# Reading a nanobody's interface with a phage tail protein

Our target is a phage tail protein.

Target sequence: MDYNSIIQTVLGLIREETGHAVIVANGTGKQPVYPFCTYTVTSPYLPQHRGIEEQGVLTEDIELVFSFTWVSNSHIEAISLAQQTAAYFKTAEARQKLHDNGLAWVRNDGFGNRDTFITIDTERRHGFDTRFRTRVTHGEANAEVFDSVRIENTGG

Starting nanobody: QWQLVESGGGLVQAGGSLRLSCTASGFSISSIAMGWYRQTAGNEREWVALILSDGTSFYADSVKGRFTISRDNAKNTVYLQMNSLKPEDTAVYYCTAEVLRRGLRIETYWGQGTPVTVSS

Co-folded model of the target and the binder:
């Protein structure tokens, strides 16, 4: 599983569609110019079935959930960018780009206000969760089972 | 320790071209997404471009068609070719490495920046 490639693909698509920065939520780095989007991977591994194991190699479909929040000094801008981003993932263009990178968009959830008590006087926040599906192959059998196939495999 | 060092900035007339370079030391860029941000005086940093380890590239609308990000993993270097430069492109340009950390957090690591001035 290459989480770096998955995360960077999804962030890159949002950056390119909106023209704005996408950064990790609650990071320690310098804040980008408003507007910007934050992300969190709230559910990184949601198996959809038990998978298929052949010759010691497990292949399965999984889903991941991202939480995206647009941050702006304008309430309407935060809402509009959240809506634009959520709608973008439904388009054929986005789905093709995701597919080219081994990902499928599943659905969006939880579209709504994300303002915080502490910052509401200076910034507004709006976001949604989005779910993607991918297929993964676990190399456990390649490294452990086949390398140790010699004699002492408990299955043999 | 790791380091990102930008070079290639300078003064250029509008319509001209510059090629920025960013060389990493202390780590390999071959599996890391690399990018560029820029900062004009008095403003926060603005995203410009990103290139993934497989070469997939993304661009801000303001530079699309004029700037090209590329990587040479053998030289541990990323480039930003900037063509048809406009005065609005005047900024300090920062190279970035976007590295996966614990908790699936991609953290951005910054170079020192290279100034670019585009005169009318």
């Amino acid at each position: 599983m290459d989480y770096n490639s998955i995360i960077q693909t999804v962030l890159g698509l949002i950056r390119e569609e909106t023209g704005h920065a996408v950064i990790v939520a609650n990071g320690t780095g310098k804040q980008p110019v408003y507007p910007f989007c934050t992300y969190t991977v709230t559910s990184p591994y949601l198996p959809q079935h038990r998978g298929i194991e052949e010759q010691g190699v497990l292949t399965e479909d999984i889903e991941l959930v991202f939480s995206f929040t647009w941050v702006s000094n304008s309430h309407i801008e935060a809402i509009s960018l959240a809506q634009q981003t959520a709608a973008y993932f439904k388009t054929a263009e986005a789905r093709q780009k995701l597919h080219d990178n081994g990902l499928a968009w599943v659905r969006n959830d939880g579209f709504g206000n994300r303002d915080t008590f502490i910052t509401i006087d200076t910034e507004r926040r709006h976001g949604f969760d989005t779910r993607f599906r991918t297929r993964v192959t676990h190399g456990e059998a390649n490294a452990e089972v086949f390398d140790s196939v010699r004699i002492e495999n408990t299955g043999g | 320790q790791w380091q990102l060092v930008e070079s290639g900035g300078g003064l250029v007339q509008a319509g001209g071209s510059l090629r920025l370079s960013c060389t990493a030391s202390g780590f390999s860029i071959s599996s890391i997404a690399m990018g560029w941000y820029r900062q004009t005086a008095g403003n926060e940093r603005e995203w410009v471009a990103l290139i993934l380890s497989d070469g997939t590239s993304f661009y801000a609308d303001s530079v699309k068609g004029r700037f090209t990000i590329s990587r040479d993993n053998a030289k541990n270097t990323v480039y930003l070719q900037m063509n048809s430069l406009k005065p609005e492109d005047t900024a300090v340009y920062y190279c970035t490495a976007e590295v996966l950390r614990r908790g699936l957090r991609i953290e951005t690591y910054w170079g020192q920046g290279t100034p670019v001035t585009v005169s009318s």

Every structure and binding outcome I describe is computed rather than measured.

## Round 1: L52N

For L52N, the predicted affinity goes up. Numbering each chain sequentially, we find the binder's Leu52 in CDR2, resting against Gln8 on a target helix. Asn52 only grazes target Gln8 and Thr9, but the pose shifts: binder Trp2 and Tyr109 reach target Ile151, and binder Trp47 meets target Gly19. A polar side chain may suit this polar patch better, though the gain could also come from the repositioning. This design becomes our baseline, the one we edit and compare against.

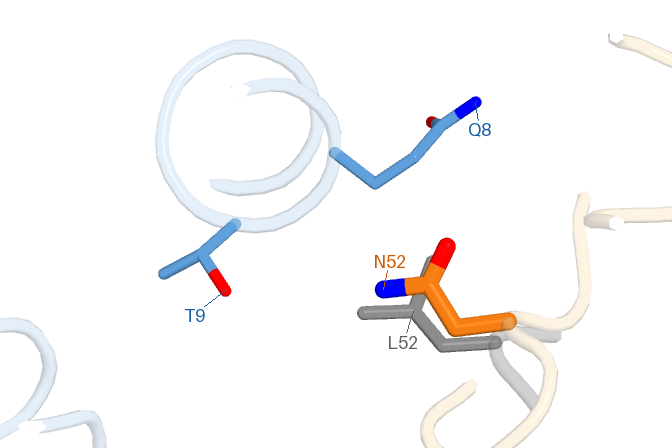
L52N beside target Gln8 and Thr9, with the old side chain in gray, the new one in orange and the target's residues in blue. The close-ups each come from a single predicted structure, whose polar contacts are dashed; the text counts only contacts that most of the models share.

## Round 2: R105I

Put simply, R105I is predicted to make this binder stick to the target much less tightly. Arg105, in CDR3, lies against target Val24 and hydrogen bonds to the backbone of target Ala25 and Asn26. Isoleucine keeps the Val24 contact, but its side chain cannot donate hydrogen bonds. Contacts change elsewhere too, yet I suspect those missing bonds are the main cost. We keep arginine.

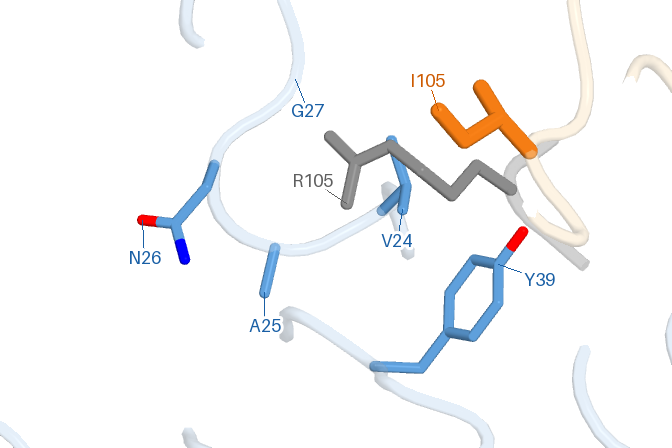
R105I with target Val24, Ala25, Asn26, Gly27 and Tyr39.

## Round 3: L104I

Here's my read on L104I: probably a large loss in predicted affinity. Leu104 of CDR3 nestles among target Tyr3, Val41, Pro44 and Phe146, while its backbone hydrogen bonds to target Tyr39. With isoleucine, the binder cannot be placed reliably. The two side chains are the same size, but isoleucine branches closer to the backbone, so I infer that this hydrophobic site is particular about shape. Leucine stays.

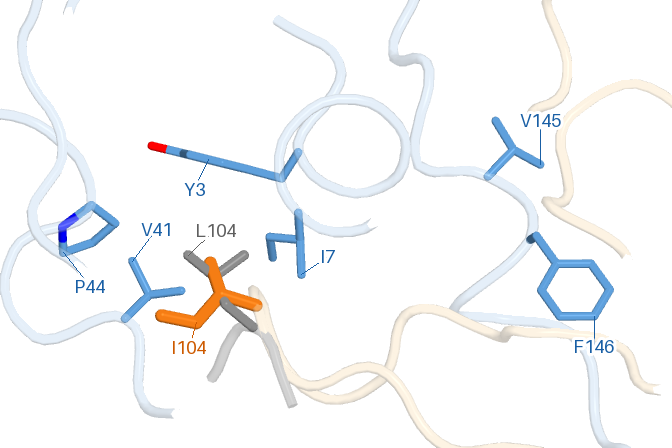
L104I among target Tyr3, Ile7, Val41, Pro44 and Phe146.

## Round 4: V99Y/Y109W

With V99Y/Y109W, the predicted affinity goes sharply down. Both edits enlarge CDR3 residues. In the baseline, Val99 contacts target Val149 and Ile151, and binder Tyr109 also leans on Ile151. Afterward, Tyr99 holds only Ile151, and Trp109 has no consistent partner. The extra bulk may fit poorly, but we cannot divide the blame between the edits. Neither is kept.

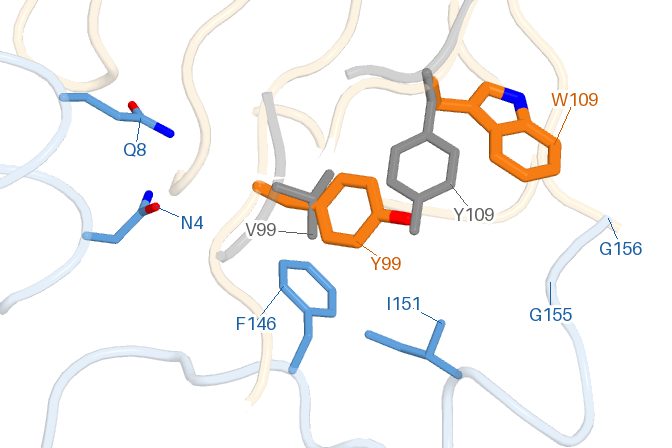
V99Y/Y109W with target Asn4, Gln8, Phe146 and Ile151, the old binder laid onto the new pose.

## Round 5: R101L

In plain terms, R101L is expected to loosen the binder's hold a great deal. The binder's Arg101, in CDR3, only brushes target Phe146, Asp147, Val149 and Ile151, and leucine makes no lasting contact there. Such light contacts don't readily explain so large a drop, although a positive charge near Asp147 might be useful. The baseline stands.

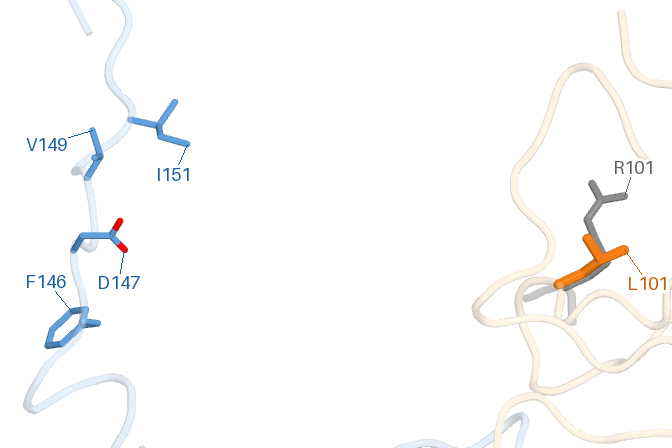
R101L near target Phe146, Asp147, Val149 and Ile151.

## Round 6: N52T

My read on N52T: probably no real difference in predicted affinity. Like asparagine, threonine is small and polar, and it skims target Gln8 and Thr9, along with target Ser5 and Asn101. Nearby, binder Asp54 and Thr56 gain hydrogen bonds, while binder Arg45 loses its backbone bond to target Val33 and binder Trp47 leaves target Gly19 and Ala21.

Those same framework contacts disappear with R105I and R101L, so by themselves they seem unlikely to explain those two drops. We stay with Asn52.

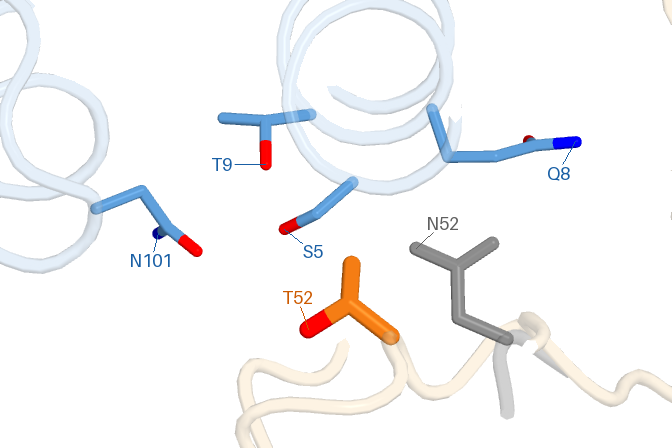
N52T alongside target Ser5, Gln8, Thr9 and Asn101.

## Round 7: L50E/L104Q

For L50E/L104Q, the affinity prediction points steeply down. Leu50, in CDR2, lightly touches target Gln8 and Arg15, and binder Leu104 occupies the hydrophobic site around target Tyr3 and Val41. The variant has no trustworthy pose to inspect. Burying a polar glutamine in that site could well be costly, but glutamate arrives with it, so neither effect is isolated. Both leucines remain.

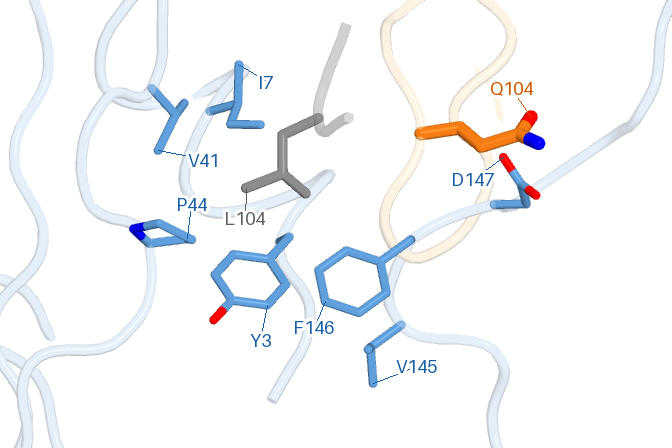
L104Q among target Tyr3, Val41, Pro44 and Phe146, the variant laid onto the earlier design's pose.

## Round 8: A33Q/E107K

Simply put, A33Q/E107K leaves the binder with a far weaker predicted grip. Ala33, in CDR1, sits against target Gln8, and Glu107, in CDR3, just reaches target Thr28. After the edits, the binder's placement is uncertain. Glutamine may crowd the helix, the charge reversal may be unwelcome, or both. We carry neither forward.

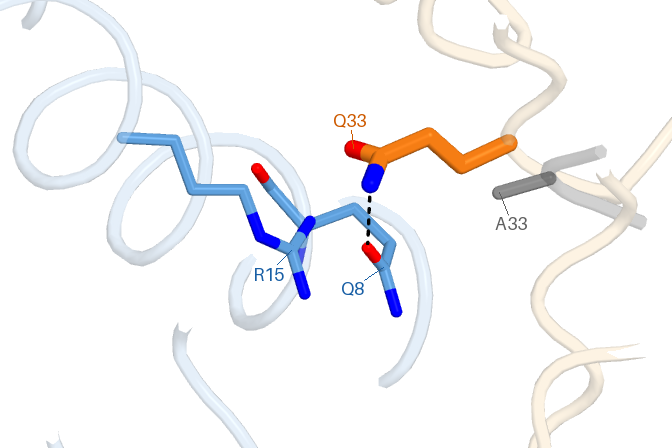
A33Q next to target Gln8 and Arg15.

## Round 9: L100F

Here's how I read L100F: probably a gain in predicted affinity. Leu100, in CDR3, contacts target Tyr3, Asn4 and Phe146. Phe100 keeps Tyr3 and Asn4, while binder Ser31 loses its backbone hydrogen bond to target Asn4 and binder Ala33 comes away from target Gln8.

So the contacts alone don't explain the improvement. My inference is that a broad, flat ring fits against Tyr3 and Asn4 better than leucine does. The baseline is now L52N/L100F.

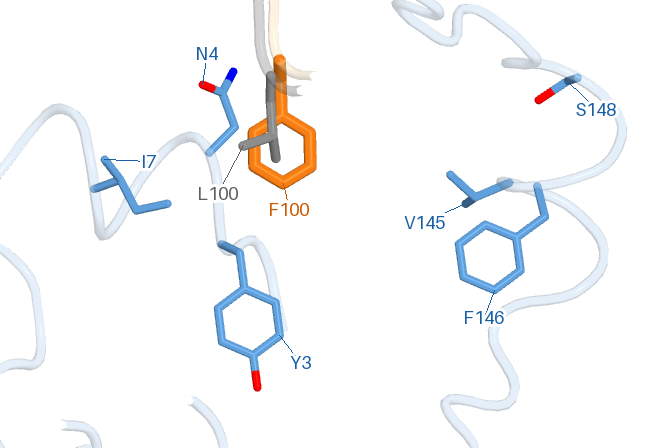
L100F with target Tyr3, Asn4, Ile7 and Phe146.

## Round 10: F58N

With F58N, the computed affinity goes a long way down. Phe58, in CDR2, lies across target Gly12, Arg15 and Glu16. Glycine has no side chain, so it leaves a shallow hollow on a helix that a ring can cover. The smaller, polar asparagine presumably cannot do that job, and no dependable pose emerges. We retain phenylalanine.

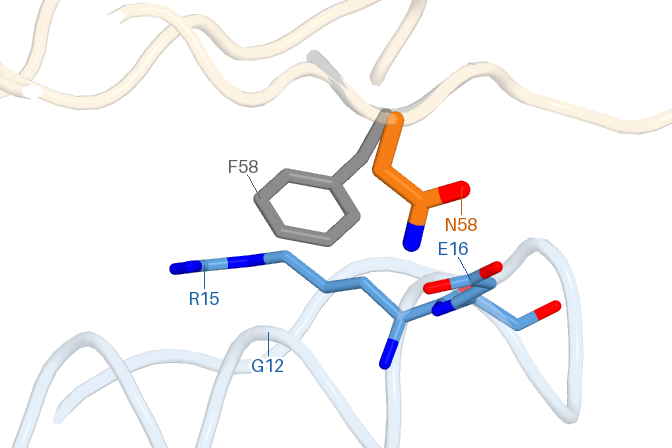
F58N at target Gly12, Arg15 and Glu16, the variant laid onto the earlier design's pose.

## Round 11: F58E

Put simply, F58E is predicted to make the binder cling far less tightly. We again remove the ring from target Gly12, Arg15 and Glu16, and the bound arrangement is unresolved. You might imagine glutamate pairing with Arg15, but it would also bring a negative charge near Glu16. Lost packing is the simplest explanation shared with the asparagine variant. The baseline is unchanged.

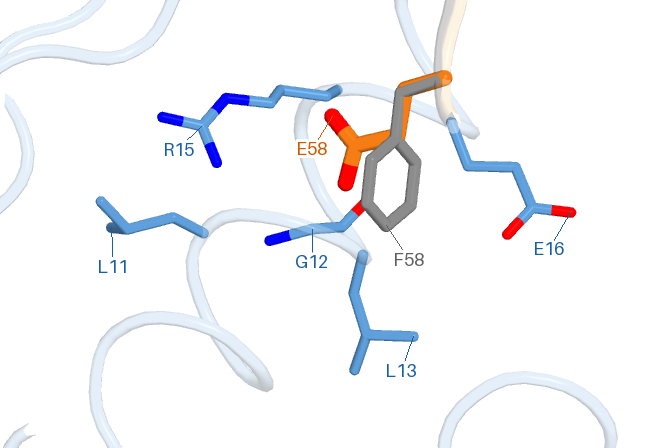
F58E near target Gly12, Leu13, Arg15 and Glu16, overlaid on the earlier design's pose.

## Round 12: E107L

My read on E107L: probably a heavy loss in modelled affinity. In the present baseline, Glu107 of CDR3 hydrogen bonds to both the backbone and the side chain of Thr28, in a target loop. Leucine's side chain can make neither bond, and the variant finds no convincing position. This edit comes alone, so it gives us more direct evidence that glutamate matters here. We keep it.

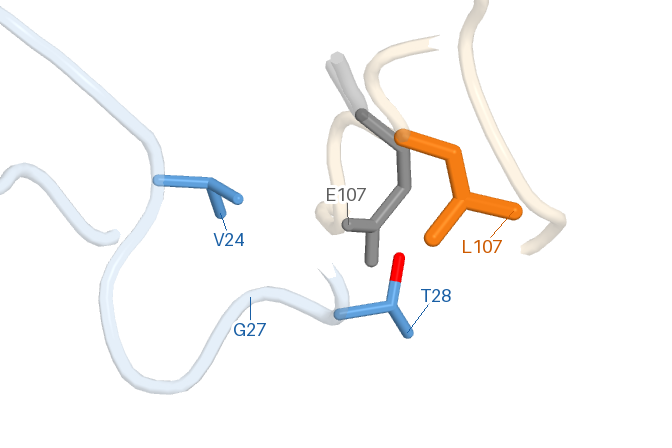
E107L with target Val24, Gly27 and Thr28, overlaid on the earlier design's pose.

## Round 13: E98Q

For E98Q, the predicted affinity is far lower. Glu98, in CDR3, hydrogen bonds to target Gln8 and forms a salt bridge with target Arg15. Glutamine has nearly the same shape and can still hydrogen bond, yet no reliable complex is predicted. That points to the negative charge as the likely requirement. Glu98 stays.

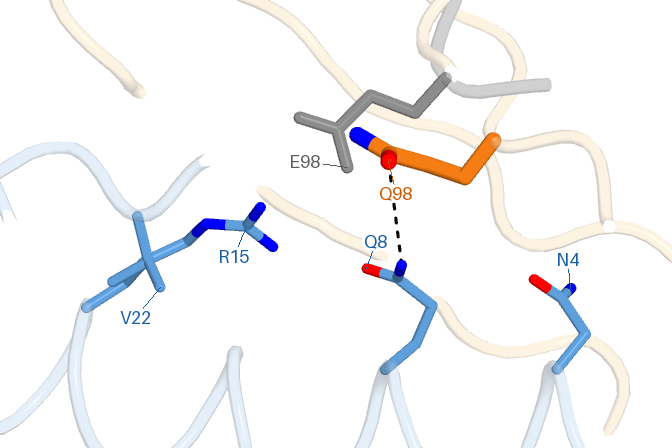
E98Q with target Asn4, Gln8, Arg15 and Val22.

## Round 14: R105Y

In short, R105Y is expected to make this binder hold on much more weakly. Recall that binder Arg105 rests on target Val24 and bonds to the backbone of target Ala25 and Asn26. Tyrosine offers a ring and a hydroxyl, but the binder's position becomes doubtful. One hydroxyl on a rigid ring is probably a poor substitute for arginine's several donors on a flexible arm. We set it aside.

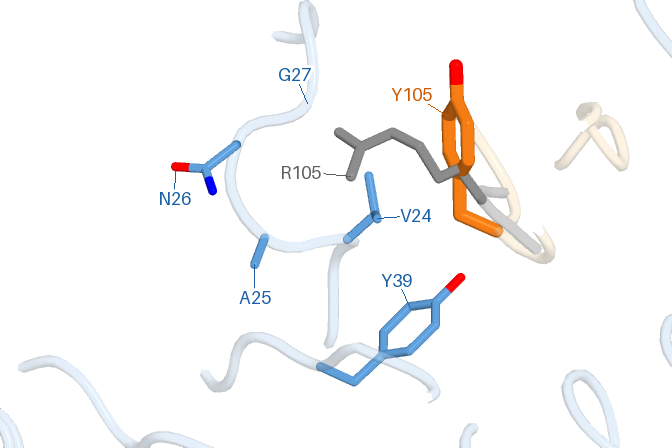
R105Y beside target Val24, Ala25, Asn26 and Tyr39.

## Round 15: R105W

Here's my read on R105W: probably a large fall in predicted affinity. Tryptophan could offer target Val24 plenty of surface, but it has only one side-chain donor for the target backbone at Ala25 and Asn26. There is no firm pose to check. Taken with isoleucine and tyrosine, it suggests that packing cannot replace arginine's reach and hydrogen bonding. Arg105 remains.

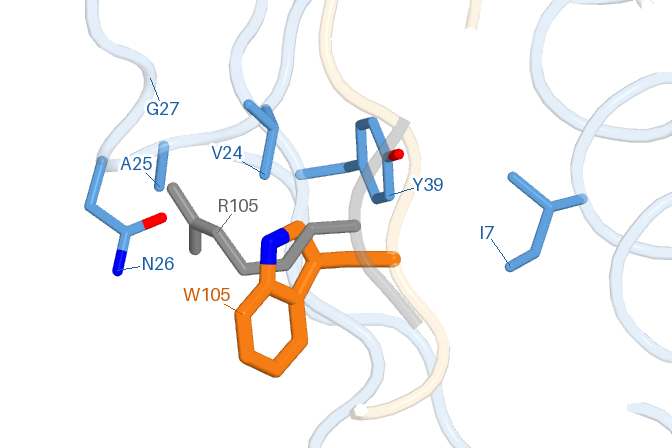
R105W beside target Ile7, Val24, Ala25, Asn26 and Tyr39.

## Round 16: F100Q

With F100Q, the affinity prediction drops sharply. The binder's Phe100 rests against target Tyr3 and Asn4, and glutamine trades that packing for a hydrogen bond to Asn4. The pose moves, bringing binder Ile106 against target Asn4 and binder Glu107 against target Val24. Apparently these new contacts don't repay the loss of the ring, so we keep Phe100.

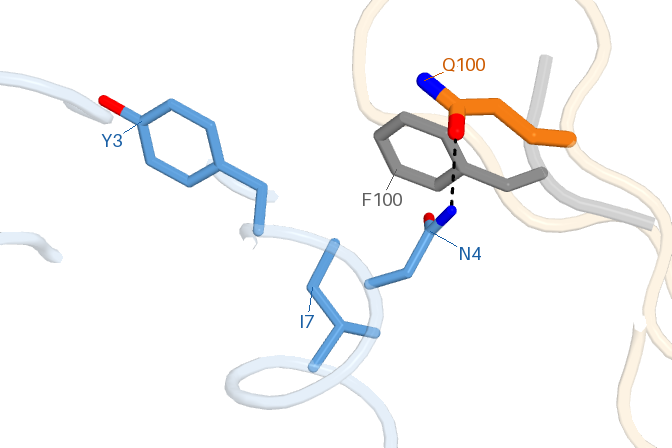
F100Q with target Tyr3, Asn4 and Ile7.

## Round 17: F58K

Put plainly, F58K is predicted to make the binder stick far less tightly. Lysine might in principle pair with target Glu16, but it gives up the flat face covering target Gly12 and Arg15, and the binder cannot be placed with any certainty. Neutral, negative and positive replacements all fare badly, which suggests that packing matters more here than charge. Phe58 stays.

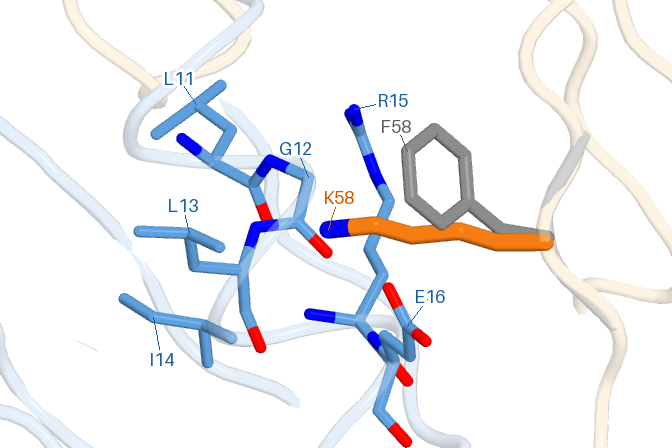
F58K along target Leu11 through Glu16, the variant laid onto the earlier design's pose.

## Round 18: R102P/T108I

My read on R102P/T108I: probably a gain in predicted affinity. Neither Arg102 nor Thr108, both in CDR3, has a steady partner on the target. Pro102 has none either, and Ile108 only grazes target Ile23. The pose shifts, and the binder's framework Glu44 settles against target Pro32.

These modest changes don't fully explain the gain. Proline may stiffen the loop in a useful shape, and isoleucine may suit its hydrophobic neighbor, but we cannot credit either alone. Both join the baseline.

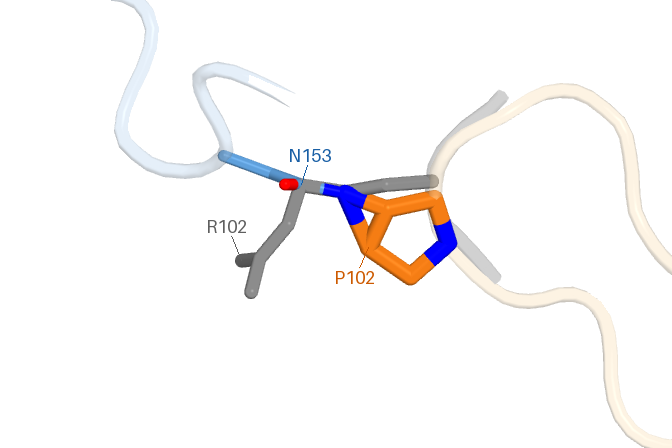
R102P with target Asn153.

## What the predictions favor

The best design of the series carries L52N/L100F/R102P/T108I. Its predicted binding is far better than that of the starting nanobody, and its interface is modelled with confidence.

Final sequence: QWQLVESGGGLVQAGGSLRLSCTASGFSISSIAMGWYRQTAGNEREWVALINSDGTSFYADSVKGRFTISRDNAKNTVYLQMNSLKPEDTAVYYCTAEVFRPGLRIEIYWGQGTPVTVSS

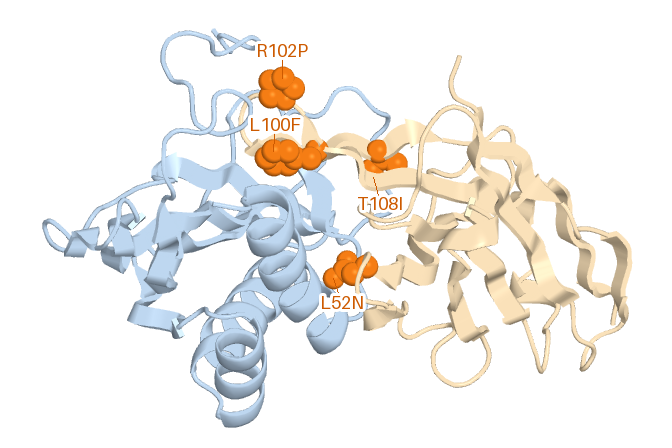
The whole final complex, with the target in pale blue, the binder in pale orange and the side chains that differ from the start as orange spheres.

So what does this target want? Along its helix, the predictions favor aromatic rings at binder positions 58 and 100, the first over target Gly12 and the second against target Tyr3 and Asn4. They also favor a negative charge at binder position 98, facing target Arg15, and a small polar residue at binder position 52, where asparagine and threonine do about equally well.

Further along CDR3, they favor Leu104 in the hydrophobic site at target Tyr3, Val41 and Pro44, then Arg105 for the target backbone at Ala25 and Asn26, and Glu107 for target Thr28. The binder's Pro102 and Ile108 are supported only as a pair.

The backbones of binder Leu104 and Ile106 bond to target Tyr39. In the binder's framework, Glu44, Arg45 and Glu46 gather around target Val33, while Trp47 covers target Arg15 and Gly19 through Ala21. No round edits those framework residues or Ile106, so their importance rests on the modelled contacts alone.

The predictions advise against trading either ring for a polar side chain, removing the charged groups at binder positions 98, 105 and 107, or enlarging positions 99 and 109 together. And be wary of edits that look harmless: both isoleucine for the binder's Leu104 and leucine for its lightly engaged Arg101 carry a large predicted cost.